Engineer: The target is a bacterial acyl-CoA dehydrogenase, with this sequence: MSAVSGDRILTVALDGEMGEGPVQAAGTGHGYRLTGTRTQVGYGPVADAFLVPAETDSGAAVFLVAAGDPGVAVTALATTGLGSVGHLELNGAKVDAARRVGGTDVAVWLGTLSTLSRTAFQLGVLERGLQMTAEYARTREQFDRPIGSFQAVGQRLADGYIDVKGLRLTLTQAAWRVAEDSLASRECPQPADIDVATAGFWAAEAGHRVAHTIVHVHGGVGVDTDHPVHRYFLAAKQTEFALGGATGQLRRIGRELAETPA

The starting minibinder is: MKVFTKLNAYEDDDGDYYFETMINVIGEDALDVLDDDDDDELRNAIILEALKEAVKQGRKMGFPDLTVEDLKERGEVFIAVNVIL

Predicted structure:
């Protein structure tokens, strides 16, 4: 039975840009020993195996690591943000040479898919967080009127709405380009990684601005950290950081544009 | 208890930088970091060590004179708690 049978759950354990550092893969006579930490791994508590990029003496490689392998510890996390994630510890985890599934090109491709996935998650977070903020503005009163009736609040909500629309459009384009690129040669002058980085930029940038709007409209005074919207605020910020911020995505775009012939 | 820290820097309209620090706390007792804000020696120690790590990151990013006080005064600090189940 193959990984596509539906009996096995495979996820990726990438660097979350949280300060975890790289996973190191030390060569042995019979394979590798992997050491490092990956946290907030999507589907981690239920995954049977992980694709783990790591540094080797000969460059980046991607390893298939089973949840039950010696030296592998997976724990479930309850986070103050959104989602159910796992914490993966690799303590000299022993994998044989057959578990190396690819090199730098596979690691880069997994990063591309991760950026798309994080962008899609952010879209859902921001749509719901903005919806909750608009509902709060319609019901919360100051000076005997809903706070949403003040022009400054309405303008911030509208800016957020526009940001979310831009994010959706760039995400849709990036997903289309990845699918198209997988079916065709690399003849396009704008490779899918520019479109993916553009969507990732908007996920971080819209995330930054909408997260600020959530806090501003709910107020610095009296906003309860136990309020459900706080989880959306934190999830948006965590995703922004996980994307390397808007600046990280701009650097990817700039690098590609500087290297791509006109 | 494990702590992972990431610094982001943003340029404002005036060309000045402001900083955001995400502190990710992971552990069975990680909720203790959110307990009692003003006098909690454990919370304050965890935050200080995380900010020192963020300063190290900022110095590598091109801010060689960055200090912990800069992160507090010209930025925001976010704490995300992740409780091991």
């Amino acid at each position: 039975m193959s990984a596509v049978s539906g009996d096995r759950i495979l996820t990726v354990a990438l660097d979350g840009e949280m300060g975890e550092g790289p996973v190191q893969a030390a060569g042995t006579g019979h394979g590798y020993r992997l050491t490092g930490t990956r946290t907030q791994v999507g589907y981690g508590p239920v995954a049977d195996a992980f694709l783990v990029p790591a540094e080797t003496d000969s460059g980046a490689a991607v390893f298939l690591v089973a949840a039950g392998d010696p030296g592998v510890a997976v724990t479930a996390l309850a986070t103050t943000g959104l989602g159910s994630v796992g914490h993966l510890e690799l303590n000299g985890a022993k994998v044989d040479a057959a578990r190396r599934v690819g090199g730098t090109d596979v690691a880069v491709w997994l990063g591309t898919l991760s950026t798309l996935s994080r962008t899609a998650f952010q879209l859902g977070v921001l749509e719901r967080g903005l919806q909750m903020t608009a509902e709060y503005a319609r019901t919360r009163e100051q000076f005997d009127r809903p706070i949403g009736s003040f022009q400054a609040v309405g303008q911030r909500l509208a800016d957020g709405y526009i940001d979310v629309k831009g994010l959706r459009l760039t995400l849709t384009q990036a997903a289309w380009r990845v699918a198209e690129d997988s079916l065709a040669s690399r003849e396009c002058p704008q490779p899918a990684d520019i479109d993916v980085a553009t969507a990732g930029f908007w996920a971080a940038e819209a995330g930054h601005r909408v997260a600020h709007t959530i806090v501003h409209v709910h107020g610095g005074v009296g906003v309860d950290t136990d309020h459900p919207v706080h989880r959306y605020f934190l999830a948006a910020k965590q995703t922004e950081f996980a994307l390397g911020g808007a600046t990280g995505q701009l650097r990817r775009i700039g690098r590609e544009l500087a290297e791509t012939p006109a | 208890m494990k702590v992972f820290t990431k610094l982001n820097a943003y340029e404002d309209d005036d060309g000045d930088y402001y900083f955001e620090t995400m502190i990710n706390v992971i552990g069975e007792d990680a909720l203790d970091v959110l307990d009692d804000d003003d006098d909690d020696e454990l919370r304050n120690a965890i935050i200080l060590e995380a900010l020192k790590e963020a300063v190290k990151q900022g110095r590598k990013m091109g801010f060689p004179d960055l200090t912990v006080e800069d992160l507090k005064e010209r930025g925001e600090v976010f704490i995300a708690v992740n409780v091991i189940l």

Analyst: All the structures and outcomes we discuss are computed, and none has been measured in an experiment.

Engineer: What does L85V do to the binder?

Analyst: It ranks about the same, so the starting design remains the parent. The binder's last residue, Leu85, forms a backbone hydrogen bond with the target's Ala76 and rests against Ala76, Leu77 and Ala78. The shorter valine keeps the hydrogen bond and both alanines but no longer reaches Leu77, a contact that seems dispensable here.

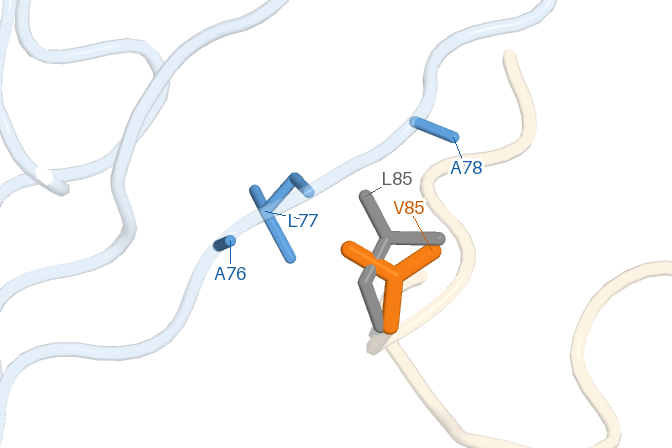
L85V beside the target's Ala76, Leu77 and Ala78, with the old side chain in gray, the new one in orange and target residues in blue. Dashes in these pictures mark polar contacts in a single prediction; some don't hold up in repeat predictions, and the text doesn't count them.

Engineer: And a small polar residue there, L85S?

Analyst: The predicted effect is neutral, and leucine stays. Serine gives up the packing against the target's Ala76 to Ala78, while the backbone hydrogen bond to Ala76 survives. That suggests this position contributes mainly through its main chain.

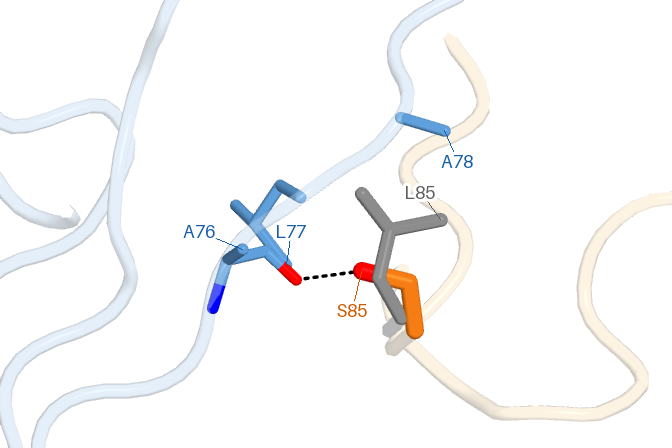
L85S with the target's Ala76, Leu77 and Ala78.

Engineer: How about F78L, in the binder's third strand?

Analyst: Predicted binding is essentially unchanged, so it is not adopted. Phe78 lies against Phe233 and Lys237 on a target helix, and leucine reaches both. An aliphatic side chain apparently covers the target's ring and the hydrocarbon stem of its lysine as well as an aromatic one does.

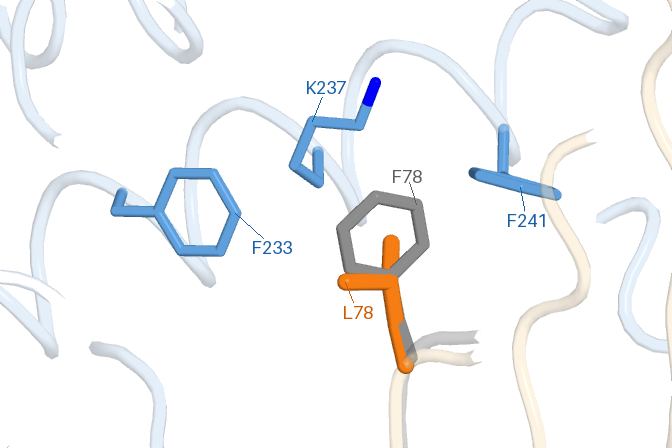
F78L with the target's Phe233, Lys237 and Phe241.

Engineer: What happens with T21N, in the second strand?

Analyst: It ranks level with the parent, which is kept. Threonine and asparagine both only graze the target's Phe241. Elsewhere, the binder's Thr5 loses its backbone hydrogen bond to the target's Met18, and its Lys6 trades packing and a salt bridge with the target's Glu17 for a hydrogen bond to the backbone of Gly16. These shifts have no clear net effect.

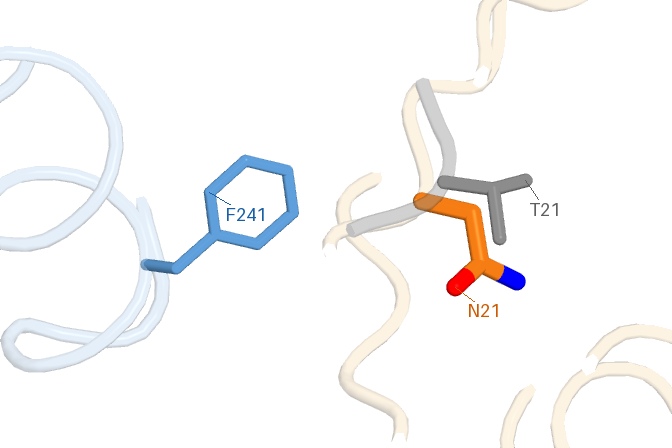
T21N with the target's Phe241.

Engineer: What about I84P, near the end of the third strand?

Analyst: This design is expected to be a stronger binder, and it becomes the parent. Ile84 touches the target's Thr75, whereas proline touches both Thr75 and Leu77. The binder's Ile26 also comes into contact with Leu77. Proline often disrupts strands, but here its compact ring may fit the surface and steady the chain's end, between residues 83 and 85, which hydrogen-bond to the target's backbone.

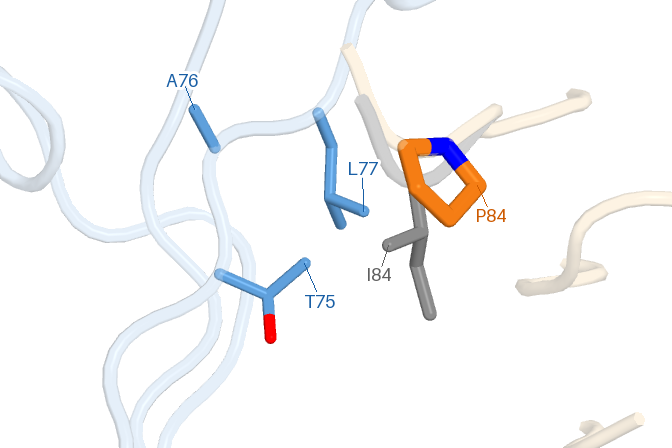
I84P with the target's Thr75, Ala76 and Leu77.

Engineer: How does L7I/L85I fare on that parent?

Analyst: It ranks about equally, and neither substitution is carried forward. At position 7, in the first strand, either side chain merely brushes the target's Phe241. Ile85 reproduces leucine's backbone hydrogen bond and its contacts with the target's Ala76, Leu77 and Ala78. Swapping these isomers leaves the interface much as it was.

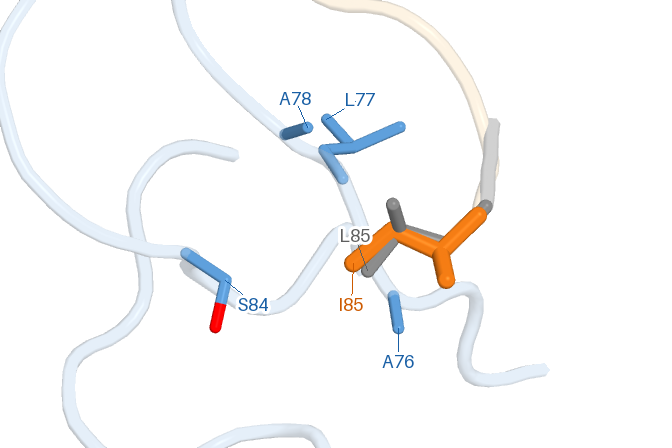
L85I with the target's Ala76, Leu77, Ala78 and Ser84.

Engineer: And K2R, at the start of the first strand?

Analyst: No real change in binding is predicted, so lysine stays. The binder's Lys2 forms a salt bridge with the target's Glu89, and arginine does too. Either positively charged group seems to serve.

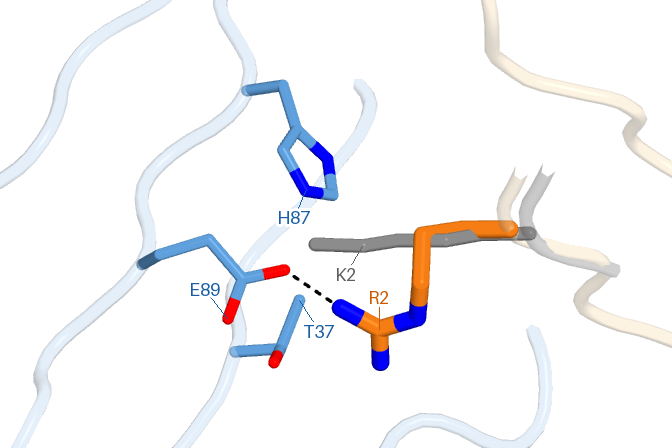
K2R with the target's Thr37, His87 and Glu89.

Engineer: What comes of M22R/E76M?

Analyst: It ranks far worse and is dropped. Met22, in the binder's second strand, nestles against Leu234, Lys237, Gln238 and Phe241 on a target helix. Arginine retains only Phe241, and the binder's Ala80 also loses Leu234. Position 76, in the third strand, hardly reaches the target's His212 with either side chain. New contacts elsewhere, including a hydrogen bond from the binder's Glu20 to the target's His208, do not compensate. The likeliest cause is a positive charge placed on a largely nonpolar patch beside Lys237, though E76M may share the blame.

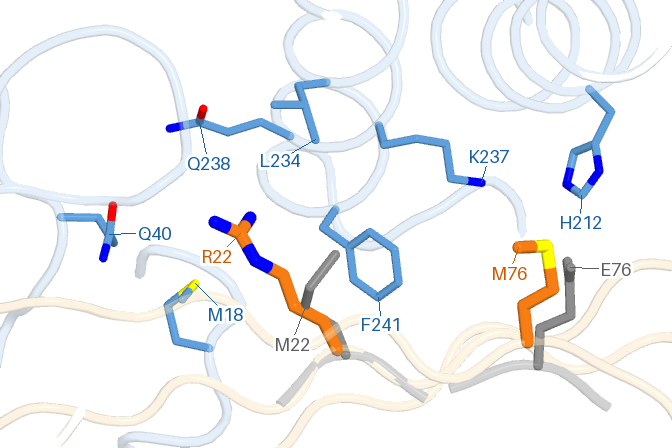
M22R/E76M with the target's Met18, Gln40, His212, Leu234, Lys237, Gln238 and Phe241.

Engineer: How about K6R/N8Y, both in the first strand?

Analyst: The pair is predicted to diminish binding, so the parent stands. Arg6 preserves lysine's salt bridge with the target's Glu17 and its packing with Glu17 and Phe241, and adds Met18. Tyr8 touches the target's Phe241 as asparagine did, and adds Gly245 and a hydrogen bond to the backbone of Ala246. These gains do not explain the decline, and neither substitution can be singled out.

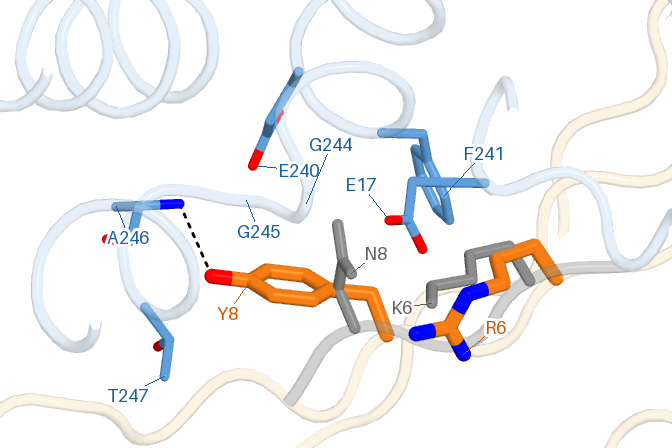
K6R/N8Y with the target's Glu17, Glu240, Phe241, Gly244, Gly245, Ala246 and Thr247.

Engineer: What is the result for F4Y/A80E?

Analyst: The predicted effect is positive, and this becomes the parent, with Pro84 retained. In the first strand, Tyr4 keeps phenylalanine's contacts with the target's Glu20, Thr37 and His87 but leaves Met18, which the binder's Met22 now touches. In the third strand, Ala80 sat against the target's Leu234, whereas Glu80 reaches Gln238 and hydrogen-bonds to Thr79. The binder's Asn82 loses its hydrogen bond to the target's Gln40. Both new side chains may suit their partly polar surroundings, but the credit cannot be divided between them.

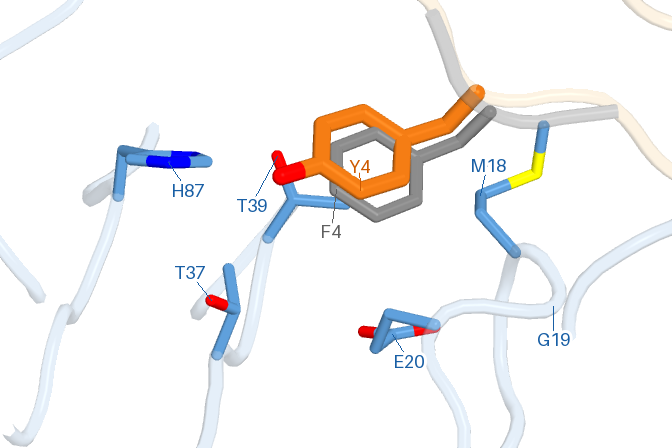
F4Y with the target's Met18, Gly19, Glu20, Thr37, Thr39 and His87.

Engineer: And glutamate at both ends, K2E/L85E?

Analyst: That design is expected to be a weaker binder and is set aside. Glu2 gains a hydrogen bond to the target's His87, but replaces the salt bridge to Glu89 with neighboring negative charges. Glu85 keeps leucine's contacts and adds a hydrogen bond to the target's Ser84. The binder's Lys6 and Met22 both lose the target's Met18. Since position 85 has tolerated other substitutions, the charge reversal at position 2 is the more plausible cause, although it is not isolated.

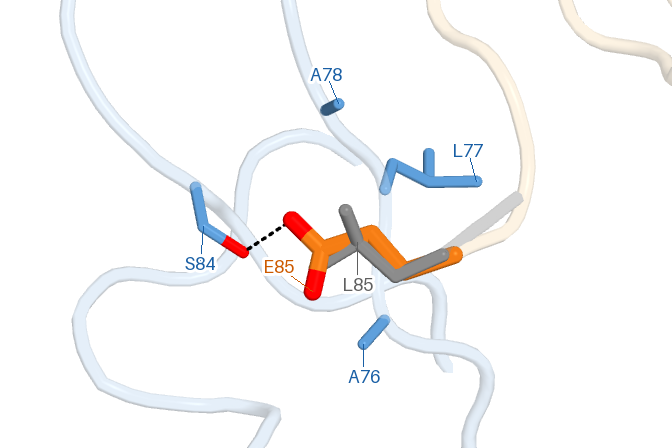
L85E with the target's Ala76, Leu77, Ala78 and Ser84.

Engineer: What does N82A do, in the third strand?

Analyst: It ranks on a par with the parent, so asparagine remains. Asn82 touches the target's Leu77 and hydrogen-bonds to Thr79, while alanine simply sits against both. The binder's Glu80 switches its hydrogen bond from the target's Thr79 to the backbone of Gly81, still touching Thr79, and its Tyr4 gains one to the target's His87. The asparagine's bond may be minor, or these adjustments may offset its loss.

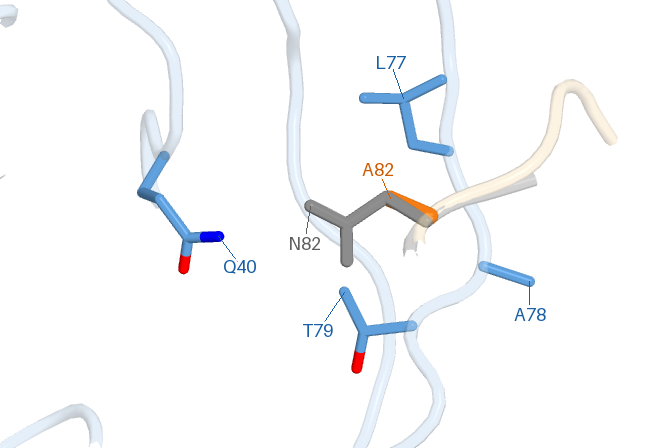
N82A with the target's Gln40, Leu77, Ala78 and Thr79.

Engineer: How does Y4D turn out?

Analyst: The predicted effect is negative, and tyrosine stays. Its ring covers the target's Glu20, Thr37 and His87. Aspartate abandons that surface, touching Glu17 and hydrogen-bonding to the backbone of Met18 instead. The binder's Met22, Glu80 and Val81 also lose packing with the target's Met18, Gln238 and Thr80, respectively, despite new hydrogen bonds from its Lys2 and Asn82. A short, acidic side chain probably covers too little here, and sits poorly near the target's glutamates.

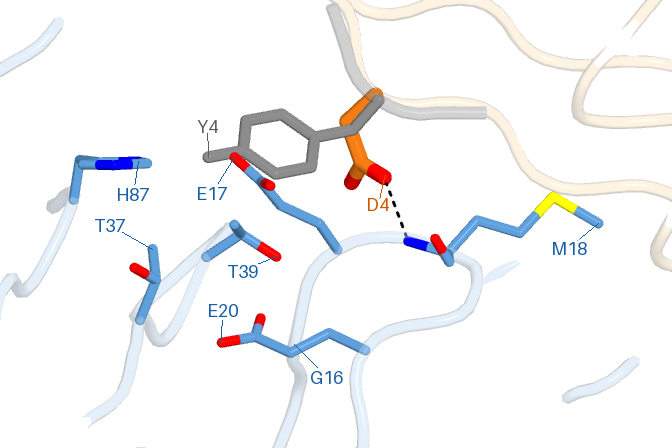
Y4D with the target's Gly16, Glu17, Met18, Glu20, Thr37, Thr39 and His87.

Engineer: What about P84F?

Analyst: It is expected to be a much weaker binder, so proline is kept. Phenylalanine touches the target's Thr75 and Leu77 as proline does, and extends to His87. However, the binder's Ile26 loses the target's Leu77 and its Met22 loses Met18, while its Asn82 regains the hydrogen bond to Gln40. The bulky ring may crowd out Ile26, and proline's backbone restraint is gone. Both ideas fit proline also outranking isoleucine, with which Ile26 likewise misses Leu77.

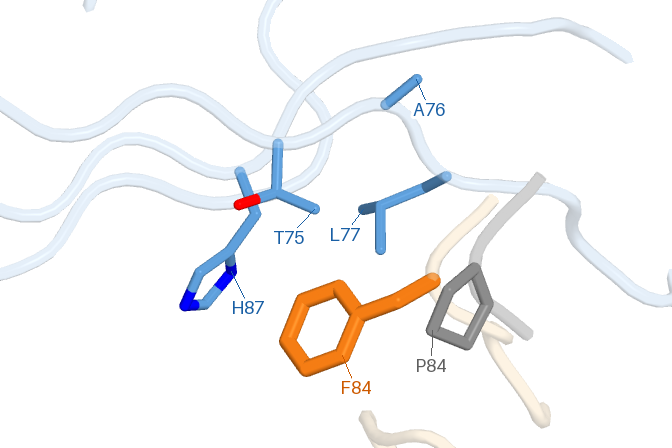
P84F with the target's Thr75, Ala76, Leu77 and His87.

Engineer: Which design is best overall?

Analyst: The one carrying F4Y/A80E/I84P, which ranks better than the start and has a confidently predicted interface. Its sequence is: MKVYTKLNAYEDDDGDYYFETMINVIGEDALDVLDDDDDDELRNAIILEALKEAVKQGRKMGFPDLTVEDLKERGEVFIEVNVPL

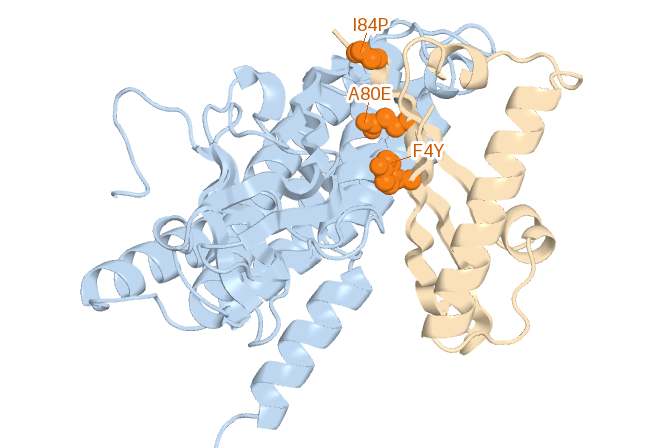
The final complex, with the target in pale blue, the binder in pale orange and the side chains that differ from the start as orange spheres.

Engineer: So what does this target want from a binder?

Analyst: The predictions favor a binder whose residues 81, 83 and 85 form backbone hydrogen bonds with the target's Thr80, Ala78 and Ala76. Proline is the preferred residue tried at 84, where it joins the binder's Ile26 against the target's Leu77. Position 4 favors an aromatic ring over the target's Glu20, Thr37 and His87, with tyrosine doing well when paired with Glu80. A positive charge at position 2 complements the target's Glu89.

On the target's helical face, the modelled interface uses the binder's Met22 against Lys237, Gln238 and Phe241, and phenylalanine or leucine at 78 against Phe233 and Lys237. The binder's Lys6 and Asn8 also touch Phe241, while its Tyr10 and Glu20, never varied, bond with the target's Glu240 and Lys237, respectively. Positions 7, 21, 82 and 85 tolerate some change.

The predictions argue against phenylalanine at 84 and aspartate at 4. With less certainty, because they come in pairs, they also disfavor arginine at 22, glutamate at 2 and the combination K6R/N8Y. Extra contacts alone are no guarantee of better predicted binding.